Designing a minibinder against a bacterial Fe2OG dioxygenase domain

The surface that the binder covers is made mostly of loops, with short helical stretches and a little strand. It is largely polar, mixing arginines and acidic side chains with exposed backbone and a few aromatic rings. It belongs to a bacterial Fe2OG dioxygenase domain-containing protein, and the binder is a helical minibinder of 94 residues. All structures and outcomes described here come from computation, and none has been measured in the laboratory.

Target sequence: MSQQDPWIPIEPDWEAILEKYPNPIQALAEMRTPAPVIRQAYNPAHCEGLTQRFIEKDLMYDQDRHYNNPSVVPTERIDIGTSLGNRGNSPEDFFSHAEETHALFETLFDGYDNPVSTLYENLARLAPGKRIVTAYEPDGRRYGPAIFRIHYGGASYSPHFDSVRWRENRVNYEVYRFEHQLAGILCFQNSEIEGETAQSILHRCLWQPEIAHHITDNTFHQYAAENNIENVQVDLEVGDLYFFNTRCIHEVPGIKGKSPRTVLAIFIGYSPDDDEVFVWA

Starting binder: MPITAEELVEEIIEFLGDNPEALREFLQLMQNSANADGQDYFRRRIRQIETPEDAREVLENHPEDLKDFLQQVSEEMLQYFYEKLIELVEKYKQ

Here is the predicted structure of the unmutated complex.
């Protein structure tokens, strides 16, 4: 049997990633690596500038209002963009809202490098020879192109996976067609307290039906220890980008820092035999 | 005779609708089982529940969301949730 590659992120740039994995999207789909990481893929100063713009446009809450007046700041997540997970039970709502997101993003980033373009351009490097396309239905209706997820109040994710095929069973959506689902994550803000930040933890465990009750019962950490399932923490700084396999079990702890934790995220549909790679949120 | 998502929602409302502790425990199982978007959703619902009136209000305001979630899980997991409901009813029998 050949030796498995170490469960360690491959970084810091495309030269290093492509030297190790000439077809890195396939390596990711096969769980040969937890994550390709591209350090400083996006300008941190533009993250700061856009964050201020989002506040000015009432797209997210003002940091001072959150910290100094907790009664007016939600304790949960705010999205800028259109989530299939949230809206997919009503296709009319989902696609209508997605068009509003496309319209918003036409000008939202004026004066800064476009961070959505950054995600798509880097995805093209992850998937050599594929066409990168915002997901669409045969009738031309478009999915949302990307989503900002702003996490307030120490919001966290316990061990989970994301899959339109296996978790959501989205049989009536075109993205159901793909064999693999991945994500791309661009770090916009870290929530920090005393030098600690919330970090993604990626487990070397592709979700299977046999582990479903370990997830539901919150016993996955014990299961992982008993089965020697490797994990790794992916340490991101503002402006860093990484990709990961969303069918692998993953989690993000909560940290109640002064700033929210903000990411720009995409989901990615990939099949080796499909010339297109679909992107949605 | 497998239970449907709609039938399970009816049972949740009937048996947990006045029991905030049992309802929070059941919704925690749903949160654990959810994807990232669902974990955010159920965390919010659990935080709203302190009193029996809160439990009733959450269930009255969100029955379609519960149904939608339960329609996304496998038949095996739907039956598993039903078994957990029965266990909670026995645990909190009042």
């Amino acid at each position: 049997m050949s030796q498995q590659d170490p469960w360690i992120p491959i970084e810091p740039d495309w030269e290093a990633i492509l030297e190790k994995y000439p077809n890195p999207i396939q390596a990711l789909a096969e769980m040969r690596t937890p994550a390709p990481v591209i350090r400083q893929a996006y300008n941190p100063a533009h993250c700061e500038g856009l964050t201020q713009r989002f506040i000015e446009k009432d797209l997210m809450y003002d940091q001072d209002r959150h910290y100094n007046n907790p009664s007016v700041v939600p304790t949960e997540r705010i999205d800028i963009g259109t989530s299939l997970g949230n809206r997919g039970n009503s296709p009319e709502d989902f696609f209508s809202h997605a068009e509003e997101t496309h319209a918003l993003f036409e000008t939202l980033f004026d004066g800064y490098d476009n961070p959505v373009s950054t995600l798509y351009e880097n995805l093209a490097r992850l998937a050599p020879g594929k066409r990168i396309v915002t997901a669409y239905e045969p009738d031309g209706r478009r999915y949302g192109p990307a989503i900002f997820r702003i996490h307030y109040g120490g919001a966290s994710y316990s061990p989970h996976f994301d899959s339109v095929r296996w978790r959501e069973n989205r049989v009536n959506y075109e993205v159901y067609r793909f064999e693999h689902q991945l994500a791309g994550i661009l770090c916009f803000q870290n929530s920090e307290i005393e030098g600690e930040t919330a970090q993604s933890i990626l487990h070397r465990c592709l979700w299977q039906p046999e582990i479903a009750h370990h997830i539901t019962d919150n016993t996955f950490h014990q299961y992982a220890a008993e089965n020697n399932i490797e994990n790794v923490q992916v340490d991101l700084e503002v402006g860093d980008l990484y990709f990961f396999n969303t069918r692998c079990i993953h989690e993000v702890p909560g940290i109640k820092g002064k700033s929210p934790r903000t990411v720009l995220a995409i989901f990615i549909g990939y099949s080796p035999d499909d010339d297109e790679v679909f992107v949605w949120a | 005779m497998p239970i449907t998502a709609e039938e399970l929602v009816e049972e949740i409302i009937e048996f947990l609708g006045d029991n905030p502790e049992a309802l929070r425990e059941f919704l925690q199982l749903m949160q654990n089982s959810a994807n990232a978007d669902g974990q955010d959703y159920f965390r919010r619902r659990i935080r709203q529940i302190e009193t029996p009136e809160d439990a009733r209000e959450v269930l009255e305001n969100h029955p379609e969301d519960l149904k939608d979630f339960l329609q996304q899980v496998s038949e095996e997991m739907l039956q598993y949730f039903y078994e957990k409901l029965i266990e909670l009813v026995e645990k909190y029998k009042q």

The binder's third helix lies against the target's Arg77, Arg149 and the loop around Tyr157. Its second and fifth helices meet the target's Thr216 and Asp217, while the fourth approaches Asn89 and Glu168. Each trial makes one substitution in the template, meaning the best design so far, and is compared with that template.

In trial 1, Tyr80Trp is predicted to bind much worse. Tyr80, in the binder's fifth helix, rests against the target's His213 and Asp217 and hydrogen bonds to the aspartate. Tryptophan gives up these contacts and leans on Thr216, which the binder's Leu29 and Phe81 stop touching. The larger ring probably displaces its neighbors without offering a well-placed donor.

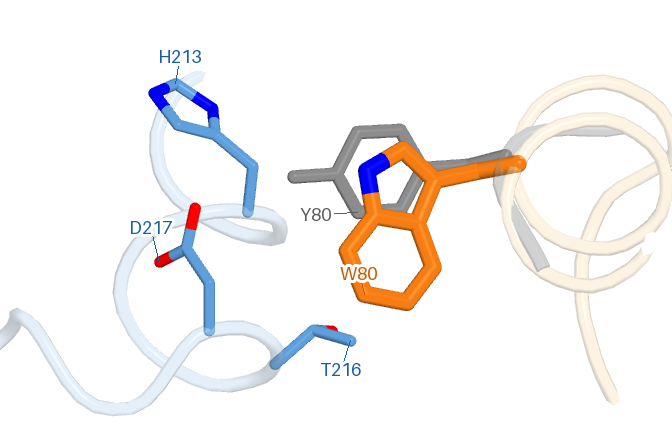
Tyr80Trp beside the target's His213, Thr216 and Asp217, with the old side chain gray, the new one orange and target residues blue. Here and below, any dashes link polar atoms that lie close in one sampled model; a bond that most other predictions lack is treated as absent in the text.

Trial 2 makes Gln72Trp, which is computed to be strongly unfavorable. In the fourth helix, glutamine lies against the target's Glu168, whereas tryptophan moves over to Asn169. The binder's Ser33, Arg47 and Met77 also lose contacts, suggesting that the bulky ring shifts the binder as a whole.

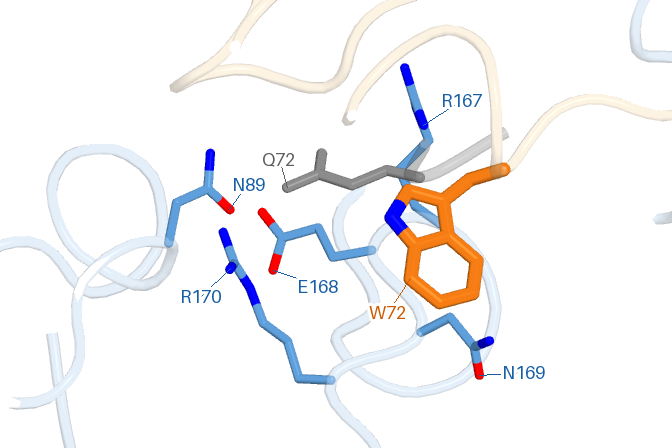
Gln72Trp with the target's Asn89 and Arg167 through Arg170.

Asp40Arg, in trial 3, is expected to hurt badly. Asp40 sits in the third helix against the target's Arg77, and with arginine in its place the complex can no longer be modelled reliably. A likely cause is that a complementary negative charge has become a long, positive side chain facing another arginine.

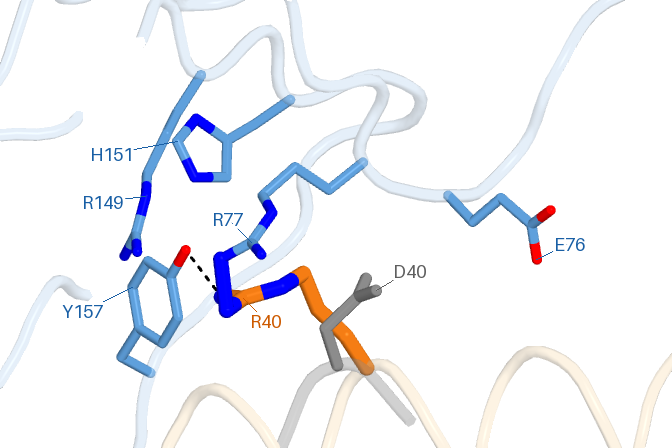
Asp40Arg with the target's Glu76, Arg77, Arg149, His151 and Tyr157.

With Lys84Gln in trial 4, the design is predicted to bind far worse. The lysine, in the fifth helix, forms a salt bridge with the target's Asp217. Glutamine is shorter and neutral, so it cannot keep that charge pair. The variant has no dependable docked structure, and the importance of the bridge is therefore an inference.

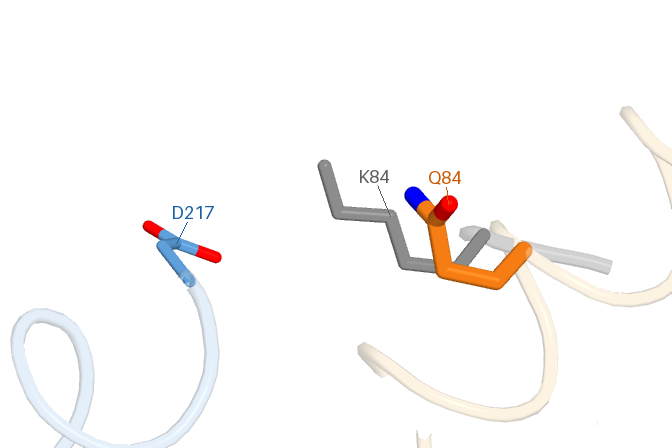
Lys84Gln with the target's Asp217.

Trial 5 introduces Asn32Leu, and the change is computed to be highly unfavorable. From the second helix, Asn32 touches the target's Thr216 and hydrogen bonds to its backbone. Leucine is similar in size but has no polar group on its side chain, so it could leave that backbone covered and unpaired. The binder's placement becomes uncertain.

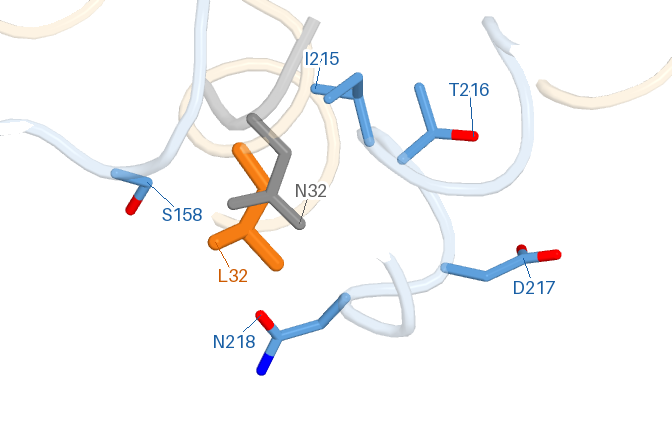
Asn32Leu with the target's Ser158 and Ile215 through Asn218.

The substitution in trial 6, Ala34Arg, is expected to hurt a great deal. Ala34 lies in the loop between the binder's second and third helices and only grazes the target's His160 and Arg167. No trustworthy complex emerges with arginine, perhaps because there is too little room or because Arg167 repels it. A residue with little contact is not necessarily free to change.

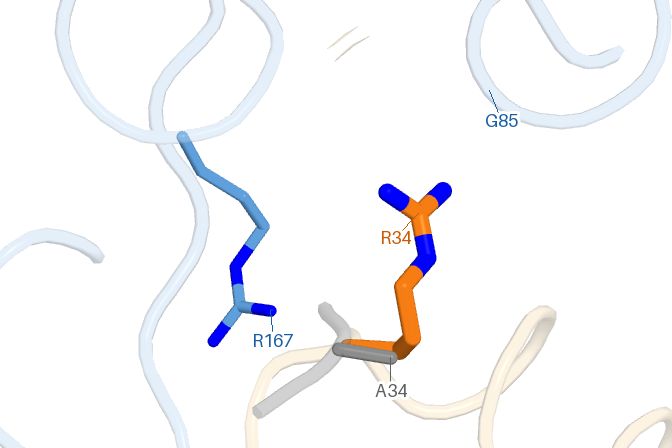
Ala34Arg with the target's Gly85 and Arg167.

In trial 7, the Leu29Lys variant is predicted to bind much worse. Leu29, in the second helix, joins the binder's Met77 and Phe81 in a nonpolar patch around the target's Thr216. Lysine might seem suited to nearby Asp217, but the variant settles into no convincing position. Putting a charge into this patch probably costs more than any attraction repays.

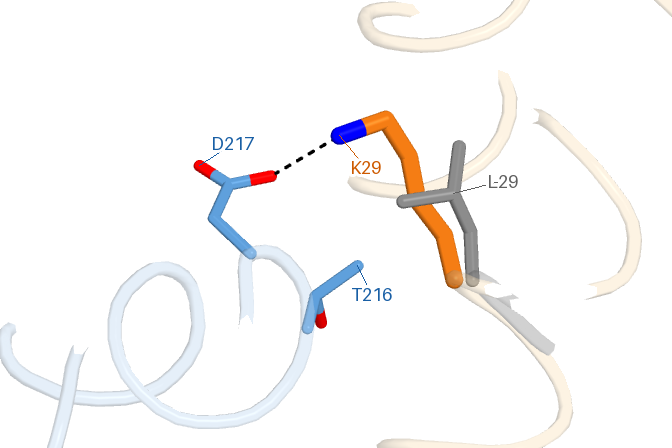
Leu29Lys with the target's Thr216 and Asp217.

Trial 8 tests Asn32Trp, which is computed to be very unfavorable. As with leucine, there is no reliable model of the complex. Both replacements remove the small amide that bonds to the backbone of the target's Thr216, and tryptophan adds considerable bulk. Together they suggest that this position needs a compact polar group more than extra hydrophobic surface.

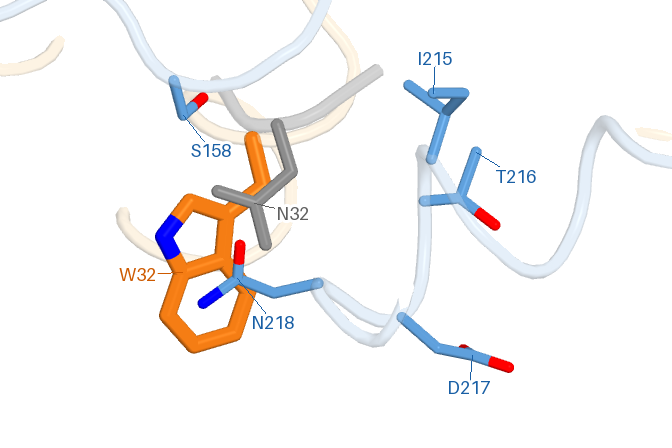
Asn32Trp with the target's Ser158 and Ile215 through Asn218.

Asp37Glu is expected to hurt severely in trial 9. Asp37, early in the third helix, forms salt bridges with the target's Arg77 and Arg149, hydrogen bonds to Ser83 and touches Gly85 and Asn86. Glutamate keeps all of these, so its own contacts do not explain the result. Nearby, however, the binder's Asn35 and Ala36 lose their contacts with the target's Asp162, and Ser33 leaves Thr216. The extra methylene may push this part of the binder outward, a cost that a new salt bridge from the binder's Arg47 to the target's Glu76 does not offset.

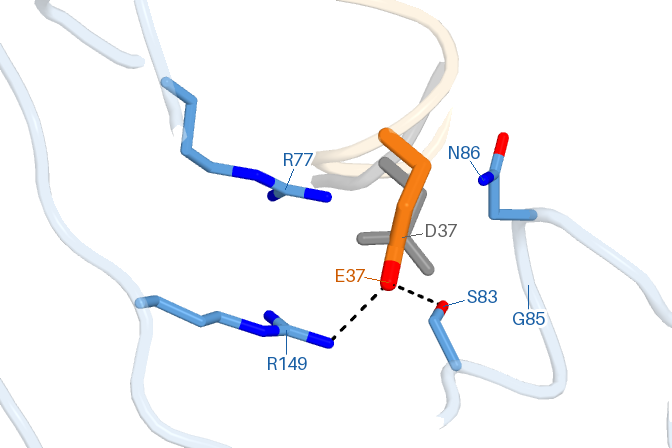
Asp37Glu with the target's Arg77, Ser83, Gly85, Asn86 and Arg149.

Trial 10 makes Gln39Glu, and the design is predicted to bind far worse. Gln39, in the third helix, lies against the target's Tyr157 through His160 loop and hydrogen bonds to both the backbone and the side chain of Ser158. Glutamate has nearly the same shape, but it is charged and its side chain cannot donate a hydrogen bond. That may be why the binder no longer docks with any certainty.

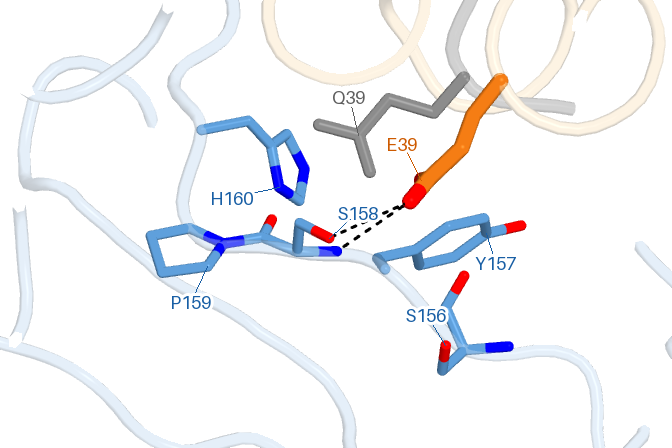
Gln39Glu with the target's Ser156 through His160.

In trial 11, Tyr80His is computed to be favorable. Histidine keeps the contact with the target's His213 and the hydrogen bond to Asp217, using a smaller ring. Elsewhere, the binder's Gln72 gains a hydrogen bond to the backbone of Glu168, and its Arg47 trades a bond to the backbone of Thr75 for a salt bridge with Glu76. Set beside the tryptophan result, this suggests that a compact ring with a suitable donor lets the binder seat better. His80 becomes part of the template.

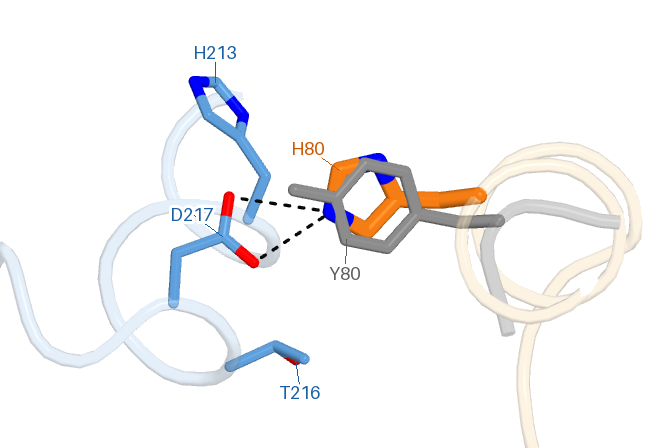
Tyr80His with the target's His213, Thr216 and Asp217.

Ala36Pro, the substitution in trial 12, is expected to hurt. At the start of the third helix, Ala36 touches the target's Tyr157 and His160, and its backbone hydrogen bonds to Asp162. Proline keeps the packing, but it has no backbone NH and the bond disappears. The binder's Asp37 also ends up near the like charge of the target's Asp79. Proline often suits the start of a helix, but here the free NH appears to have a job at the interface.

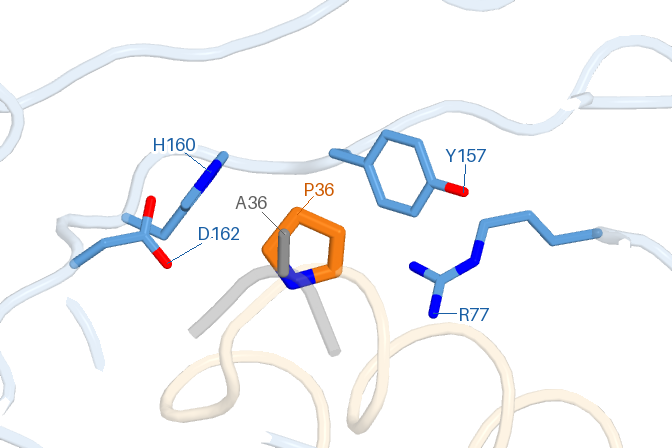
Ala36Pro with the target's Arg77, Tyr157, His160 and Asp162.

With Met77Glu in trial 13, the design is predicted to bind better. The methionine, in the fifth helix, rests on the target's Ala212, His213 and Thr216. Glutamate still touches Ala212 and forms a salt bridge with Arg167, the likeliest source of the gain. The binder's Gln72 adds contacts with Asn89 and Asn169, while its Ser33 loses Thr216 and its Phe69 loses Arg167. The template now carries both Glu77 and His80.

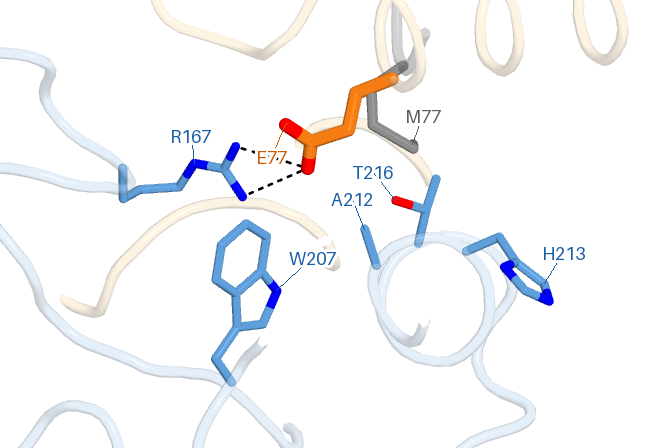
Met77Glu with the target's Arg167, Trp207, Ala212, His213 and Thr216.

Trial 14 tries Arg44Met, which is computed to be roughly neutral. In the template, this third-helix arginine lies against the target's Glu76 without the salt bridge it had in the starting design. Methionine hardly reaches Glu76, and the binder's Arg47 and Gln72 each lose a hydrogen bond. These contacts seem to contribute little, and the template keeps Arg44.

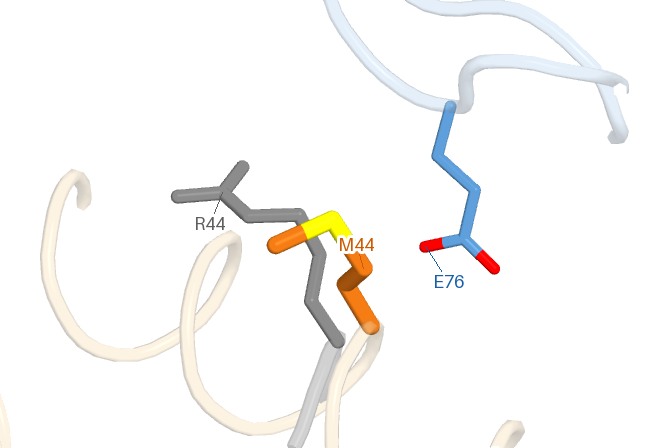
Arg44Met with the target's Glu76.

In trial 15, Gln72Met is expected to make little difference. The glutamine now hydrogen bonds to the target's Asn89 and the backbone of Glu168, and touches Asn169. Methionine only rests against Glu168, so those bonds appear dispensable. Since tryptophan did so poorly on the earlier template, a slender, flexible side chain may matter more here than polarity. Gln72 stays.

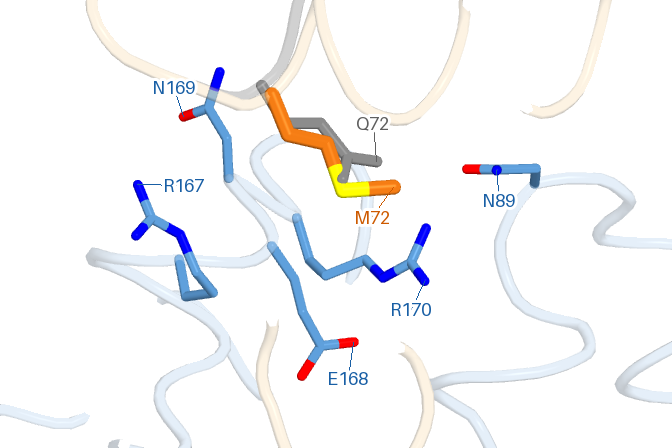
Gln72Met with the target's Asn89 and Arg167 through Arg170.

Trial 16 makes Glu77Arg in the binder, a change computed to be strongly unfavorable. The salt bridge with the target's Arg167 and the contact with Ala212 both vanish, leaving the new arginine just brushing Thr216. The binder's Asn35 and Ala36 also lose contacts with Asp162. Predictions at this position rank negative above neutral and neutral above positive, as would be expected if Arg167 sets the preference.

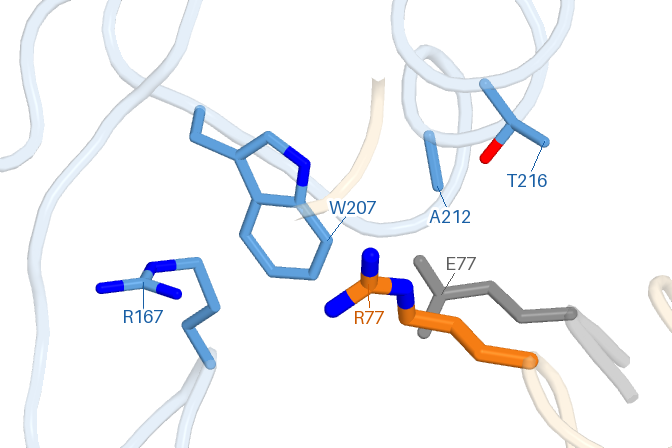
The binder's Glu77Arg with the target's Arg167, Trp207, Ala212 and Thr216.

The Gln39Thr variant of trial 17 is predicted to bind much worse. Threonine is neutral and can donate a hydrogen bond, but it is short and branched, and probably cannot reach the target's Ser158 as glutamine does. As with glutamate, no reliable complex is obtained. The position seems to need both the length and the amide of glutamine.

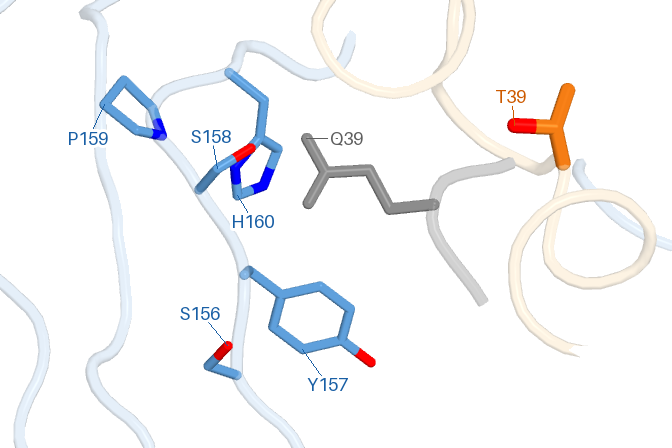
Gln39Thr, laid onto the earlier design's pose, with the target's Ser156 through His160.

The best design overall is Met77Glu/Tyr80His, from trial 13. It is predicted to bind far better than the starting design, and its interface is modelled with confidence.

Final binder: MPITAEELVEEIIEFLGDNPEALREFLQLMQNSANADGQDYFRRRIRQIETPEDAREVLENHPEDLKDFLQQVSEEELQHFYEKLIELVEKYKQ

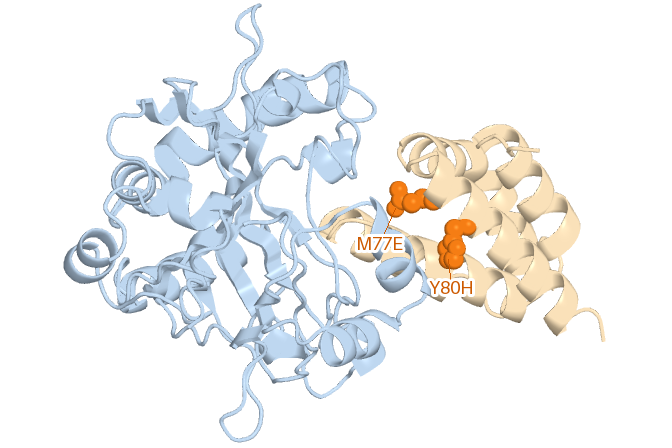
The whole final complex, with the target pale blue, the binder pale orange and the side chains that differ from the start as orange spheres.

Against this target, the predictions favor a closely fitted polar core on the binder's third helix. That means a short acid at 37 for the target's Arg77 and Arg149, an acid at 40 beside Arg77, glutamine at 39 for Ser158, and a free backbone NH at 36 for Asp162. Around the target's Thr216 and Asp217, they favor nonpolar Leu29, the small amide of Asn32, a compact hydrogen-bonding ring such as histidine at 80, and a positive charge at 84. An acid at binder position 77 suits the target's Arg167.

Binder positions 44 and 72 appear more forgiving, each accepting methionine. The predictions argue against large rings at 32, 72 and 80, against proline at 36, and against positive charges at 29, 34, 40 and 77. Even conservative changes at 37 and 39 are costly in the models, so length and hydrogen-bonding pattern need to be matched as carefully as charge.